Nanobody substitutions against a YodL-like protein

The target was a YodL-like protein from Bacillaceae: MLKSKRLSWSALRKKDYEIALFQTEHPRDRKGYRMVYRGIINAESHFDVVTKVFKMFNIKDLIPKNYQGRTVMSGDIIMIVDHYEKKRYYRLQSGGWTEVNRLHVC

The starting nanobody, numbered sequentially rather than by an antibody scheme: EVQLQESGGGLVQAGGSLRLSCAASGSIASFYRMGWYRQAPGKQREVVAVIYSDGTTNYVDSVKGRFTISRDNAKNTVYLQMNSLKPEDTAVYYCNVRRGILSDDSEWGKGTLVTVSS

The predicted pose of the binder on its target:
């Protein structure tokens, strides 16, 4: 059976991702992003990271102590940092998370 | 460009302690973030601990309570104090620094081997 191979493969795919969450002062702003959270998220993929971050900041009991930002909503950007300097930026939009250029957070 | 040199690795029995040092060739006071990473045989390099310019830190869950990252800006050195070492902590440990939040600039050390025997 392939069950043990799938369990082993799934466990090997989880990694610790360093992330940063960026928000503007008002949700409709096009610039003026500021970093509101930094953390390390254990996840299987970038999709899993952004899903976990969304849950973390939209479920009351999961919100980190001393967090000063708003709940995660459209326009917010998550930066995911891979340990090989690979940085990806994802912005939440009506259809989900879309990769964007780092200049959007400038 | 800053050059980084790790030291303090070695062979230690489980339950033991080591302190890793990462000496920089120039000032580290202006770097946004400094960190320790490790790569075990057959695995990808993974983050262990990070320290930011404001002094705050983040750790992976597997090392919380056992490892402490710190820095000494006067000595241009980043430390990793490793206590209660386990065989699964066996890896090459790398120091990494990044200048800015969004910067692509980063520097890696050459690594120091930590072997934890049972």

All structures and changes in binding described here were computed, and none was measured.

The first mutant changed the nanobody's Tyr52 to Arg in CDR2, and computed binding went down sharply. The tyrosine had hydrogen-bonded to the target's Glu18 while resting against its Arg38. The mutant could not be placed reliably, so its contacts are unknown. Arginine might suit the glutamate, but it probably put an unwelcome positive charge beside Arg38. The starting design remained the current lead.

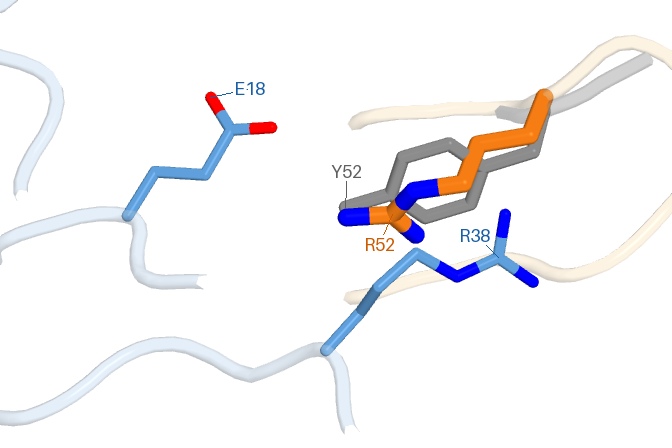
Tyr52 to Arg, laid onto the earlier pose by target Glu18 and Arg38, with the old side chain gray, the new one orange and target residues blue. Here and below, any dashes link polar atoms that lie close in one sampled model; the discussion ignores those that don't recur across predictions.

Asn58 to Leu, also in CDR2, was predicted to improve binding. Asparagine had touched only the target's Ile40, whereas leucine lay across Arg38, Gly39 and Ile40. A nonpolar side chain plausibly suited this stretch of strand, where an isoleucine adjoins the exposed backbone of a glycine. Elsewhere, nanobody Val50 gained contact with target Glu18, while Val47 and Ile101 lost contact with target Ile40 and Met35, respectively. This mutant became the current lead.

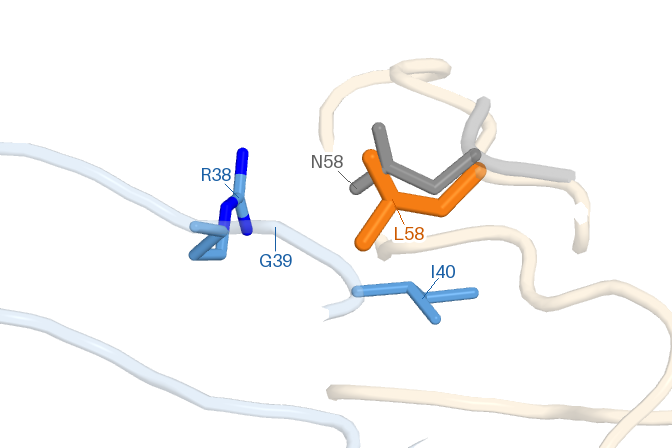
Asn58 to Leu, with target Arg38, Gly39 and Ile40.

Combining Thr56 to Trp in CDR2 with Asp104 to Phe in CDR3 gave a mutant that scored far below the current lead. The threonine had hydrogen-bonded to target Arg38, and the aspartate had formed a salt bridge with target Lys87. No dependable complex emerged. Bulky rings in place of small polar groups may have crowded the interface, but neither substitution can be blamed individually. Both were dropped.

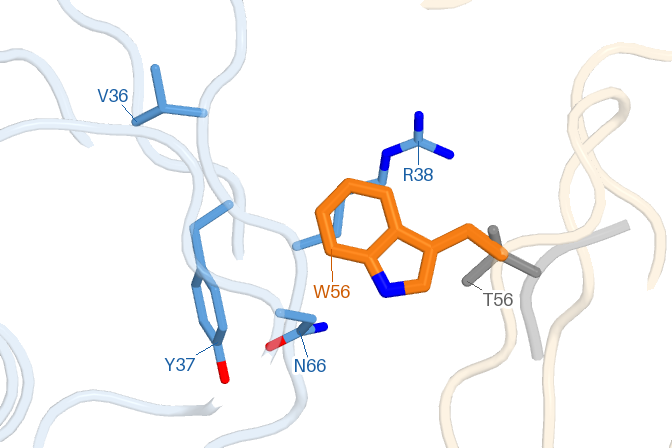
Thr56 to Trp, with target Val36, Tyr37, Arg38 and Asn66.

For Ser106 to Thr in CDR3, the predicted effect was positive. Serine had made no consistent contact, while threonine settled against the target's Glu85. The nanobody's Arg98 also gained a salt bridge to target Glu18, its Leu102 met Phe22, and its Trp108 met Tyr84. The extra methyl group may have filled a small gap and steadied the loop. Thr106 joined Leu58 in the current lead.

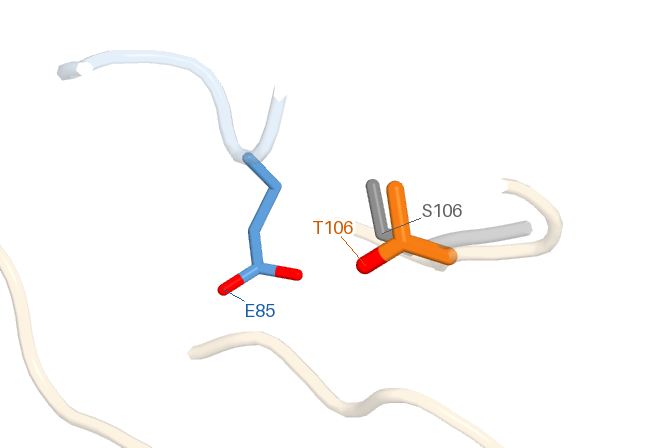
Ser106 to Thr, with target Glu85.

Ile101 to Trp, further back in CDR3, was expected to hurt. Isoleucine had leaned on the target's Phe22, and tryptophan reached Met35 and Val105 as well. However, despite some other gains, the nanobody's Arg33, Arg45 and Arg98 lost their packing against target Glu18, Tyr84 and Lys87, respectively. The larger ring may have won its local contacts by shifting the rest of the interface. Ile101 stayed.

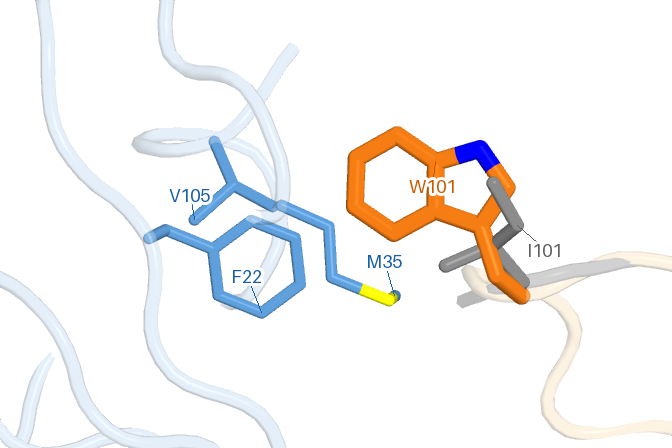
Ile101 to Trp, with target Phe22, Met35 and Val105.

Computed binding fell steeply with Leu58 to Lys. Of the target's Arg38, Gly39 and Ile40, which leucine had covered, lysine retained only Ile40. The nanobody's Arg33 and Val50 also stopped packing against target Glu18, and its Asp104 lost the salt bridge to Lys87. A flexible, positive side chain was presumably a poor fit so near Arg38, and leucine was kept.

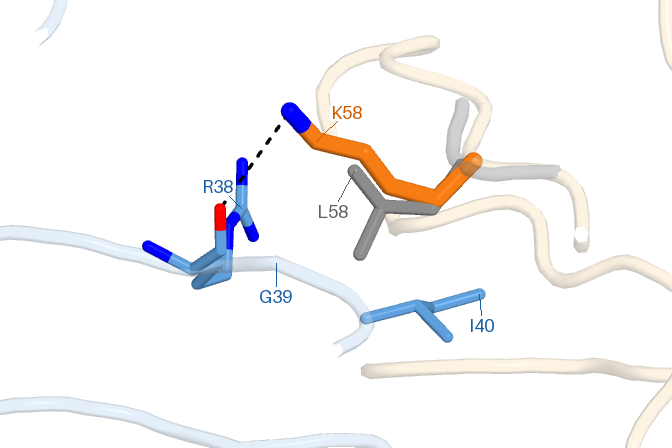
Leu58 to Lys, with target Arg38, Gly39 and Ile40.

With Tyr32 to Glu in CDR1, predicted binding was essentially unchanged. A hydrogen bond to the target's Arg38 became a salt bridge to the same residue. That may look like an upgrade, but a charged pair has to shed water to form, which could have cancelled the benefit. The substitution was not carried forward.

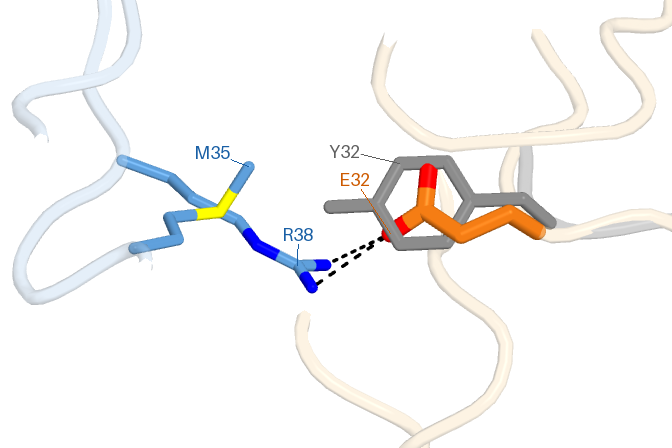
Tyr32 to Glu, with target Met35 and Arg38.

The mutant with Val50 to Lys in CDR2 scored far below the current lead. Valine had sat against the target's Glu18, and with lysine there was no trustworthy pose to inspect. Although the opposite charge looked attractive, Glu18 was already paired with the nanobody's Arg33 and Arg98, so there was probably little room or need for another long, positive side chain. Val50 was retained.

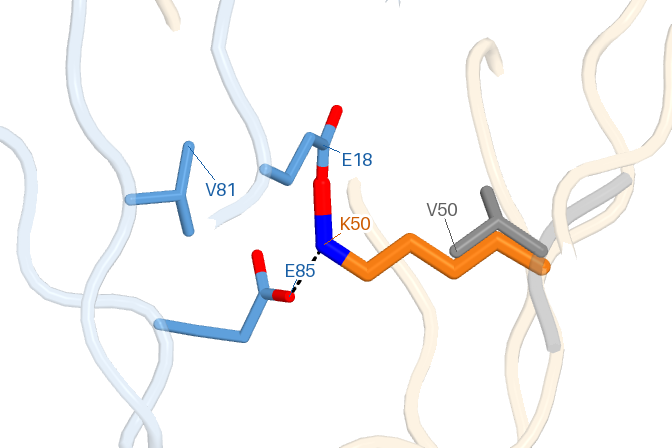
Val50 to Lys, with target Glu18, Val81 and Glu85.

Arg98 to Met in CDR3 was predicted to impair binding severely. The arginine had been uncomfortably near the target's positive Lys87, but had also formed salt bridges with Glu18 and Glu85. Methionine removed the repulsion and packed against Val81 and Lys87, at the price of those bridges. Nanobody Leu102 also came away from target Phe22 and Tyr89, though new contacts appeared elsewhere. The bridges seem to have been worth much more than the repulsion cost, and the arginine stayed.

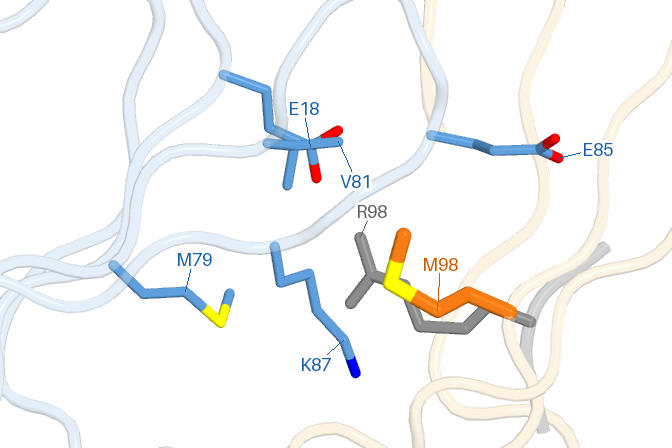
Arg98 to Met, with target Glu18, Met79, Val81, Glu85 and Lys87.

Changing Arg33 to Tyr in CDR1 had a strongly negative predicted effect. This arginine had likewise formed salt bridges with target Glu18 and Glu85, and the tyrosine mutant yielded no reliable binding arrangement. A neutral ring could not balance those acidic groups, which is the likely explanation. The current lead was unchanged.

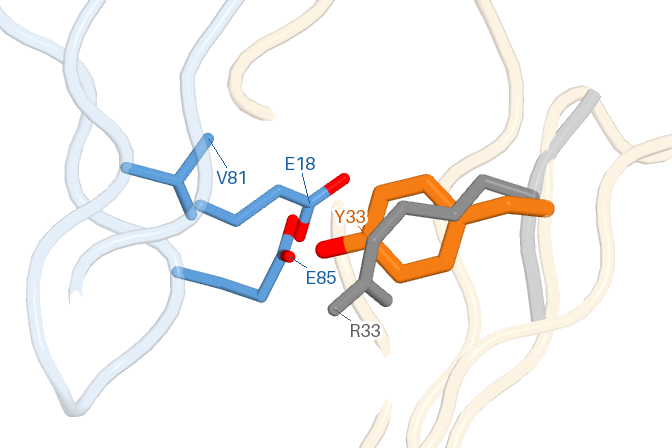
Arg33 to Tyr, laid onto the earlier pose by target Glu18, Val81 and Glu85.

Leu58 to Val was expected to hurt a great deal. Valine still touched the target's Ile40 but no longer reached Arg38 or Gly39, and nanobody Leu102 lost contact with target Phe22. Being nonpolar was apparently not enough. Asparagine, lysine and valine had all met only Ile40, suggesting that leucine's particular length and shape mattered. It was kept again.

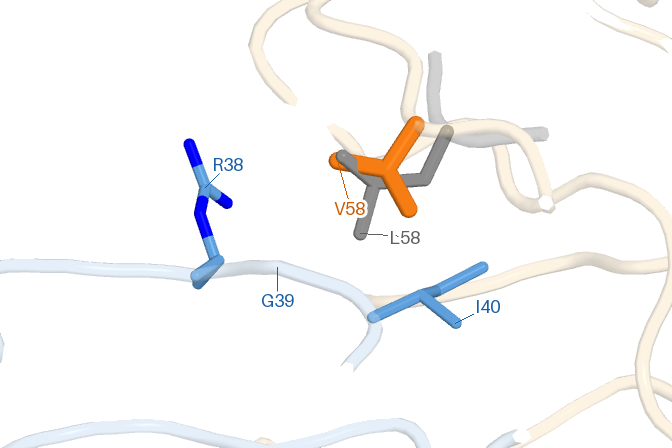
Leu58 to Val, with target Arg38, Gly39 and Ile40.

Next door in CDR2, Tyr59 to Leu left computed binding about level. Both side chains only grazed the target's Ile40, so there was probably little to gain or lose. The current lead kept its tyrosine.

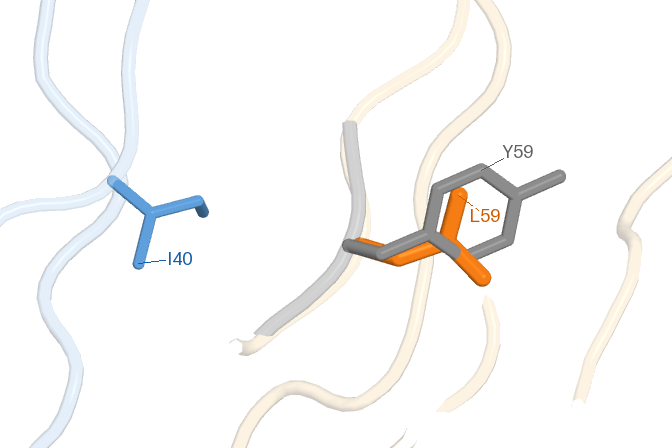
Tyr59 to Leu, with target Ile40.

Tyr32 to Gln together with Thr56 to Leu made computed binding go up. Both original residues had hydrogen-bonded to the target's Arg38. Glutamine made no lasting contact, while leucine packed against Arg38, perhaps exploiting the nonpolar part of its side chain. The nanobody's Tyr37 and Asn96 gained contact with target Glu85, and its Leu102 with target Arg102. Losses included the salt bridge from nanobody Asp104 to target Lys87. The new leucine is a tempting explanation, but neither substitution was tested alone. Both entered the current lead.

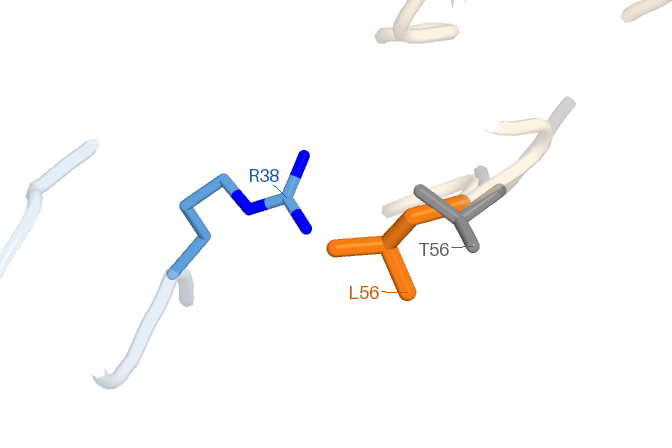
Thr56 to Leu, with target Arg38.

The predicted effect of Asp104 to Tyr was negative. In the current lead, this CDR3 aspartate formed a salt bridge with the target's Arg102. Tyrosine merely rested against that arginine, and the nanobody's Leu102 stopped packing on it. Ring contact seemed a poor exchange for a charge pair, so Asp104 stayed.

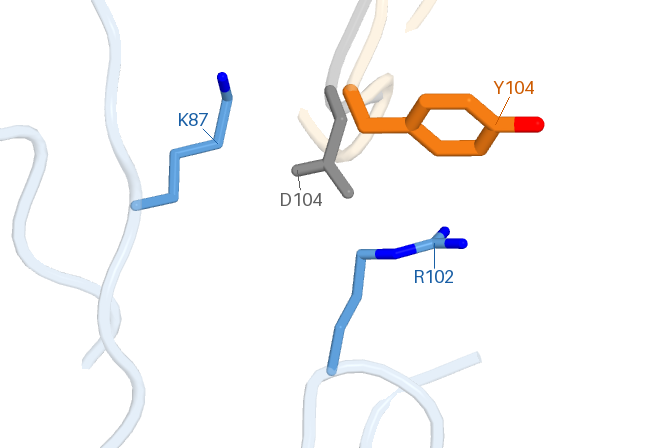
Asp104 to Tyr, with target Lys87 and Arg102.

A mutant carrying Arg33 to Asp and Tyr52 to Phe was predicted to impair binding greatly, and its position on the target was uncertain. The first substitution put a negative charge where arginine had bridged target Glu18 and Glu85. The second removed the hydroxyl that had hydrogen-bonded to Glu18. Charge reversal could have been sufficient, given the earlier result at position 33, but the effects cannot be separated. Neither was kept.

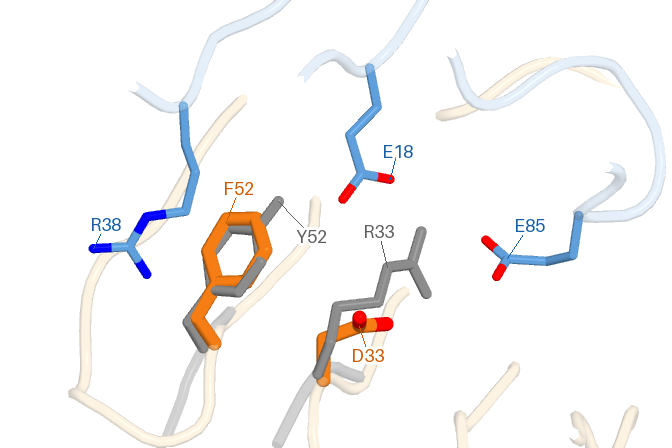
Tyr52 to Phe and Arg33 to Asp, laid onto the earlier pose by target Glu18, Arg38 and Glu85.

Leu102 to Asp in CDR3 scored about the same as the current lead. Leucine had packed against the target's Phe22, Tyr89, Arg102 and Val105, with a backbone hydrogen bond to Arg102. Aspartate gave up the packing but had backbone hydrogen bonds to both Tyr89 and Arg102, while nanobody Asp104 lost its salt bridge to Arg102. These contacts do not readily explain why so little changed. Leucine was retained.

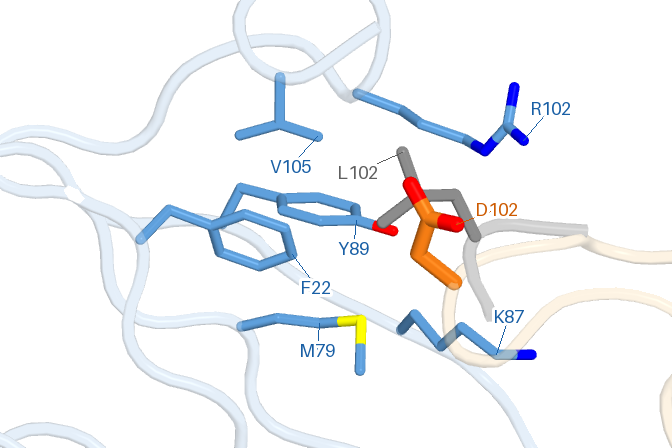
Leu102 to Asp, with target Phe22, Met79, Lys87, Tyr89, Arg102 and Val105.

The best design overall therefore carried Tyr32 to Gln, Thr56 to Leu, Asn58 to Leu and Ser106 to Thr. Its predicted binding was far better than the starting nanobody's, and its interface was modelled with confidence.

Its sequence was: EVQLQESGGGLVQAGGSLRLSCAASGSIASFQRMGWYRQAPGKQREVVAVIYSDGLTLYVDSVKGRFTISRDNAKNTVYLQMNSLKPEDTAVYYCNVRRGILSDDTEWGKGTLVTVSS

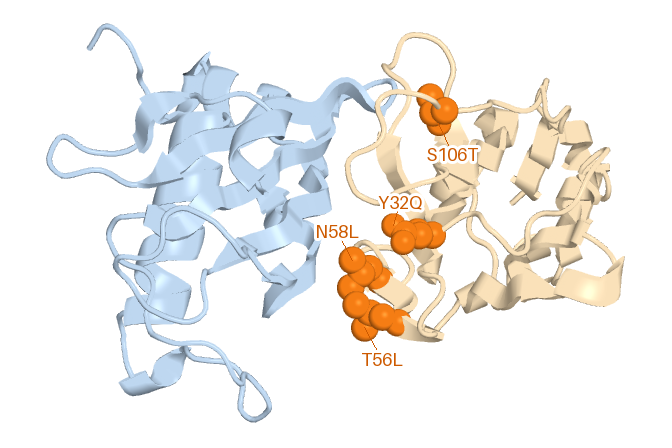
The final complex, with the target pale blue, the nanobody pale orange and the side chains that differ from the start as orange spheres.

Against this target, the predictions favored arginines at nanobody positions 33 and 98 to pair with the target's Glu18 and Glu85, supported by a compact Val50 and by Tyr52, which linked target Glu18 and Arg38. Along the target's strand from Arg38 to Ile40, they favored leucine at nanobody position 58, with Leu56 and Gln32 supported only as a pair. In CDR3, they preferred threonine at 106 against target Glu85, aspartate at 104 near a positive target residue, and isoleucine over tryptophan at 101. Nanobody positions 32, 59 and 102 tolerated the single substitutions tried. The changes to avoid, by these predictions, were removing either central arginine, adding positive charge at 50, 52 or 58, shortening Leu58, and putting large rings at 101 or 104.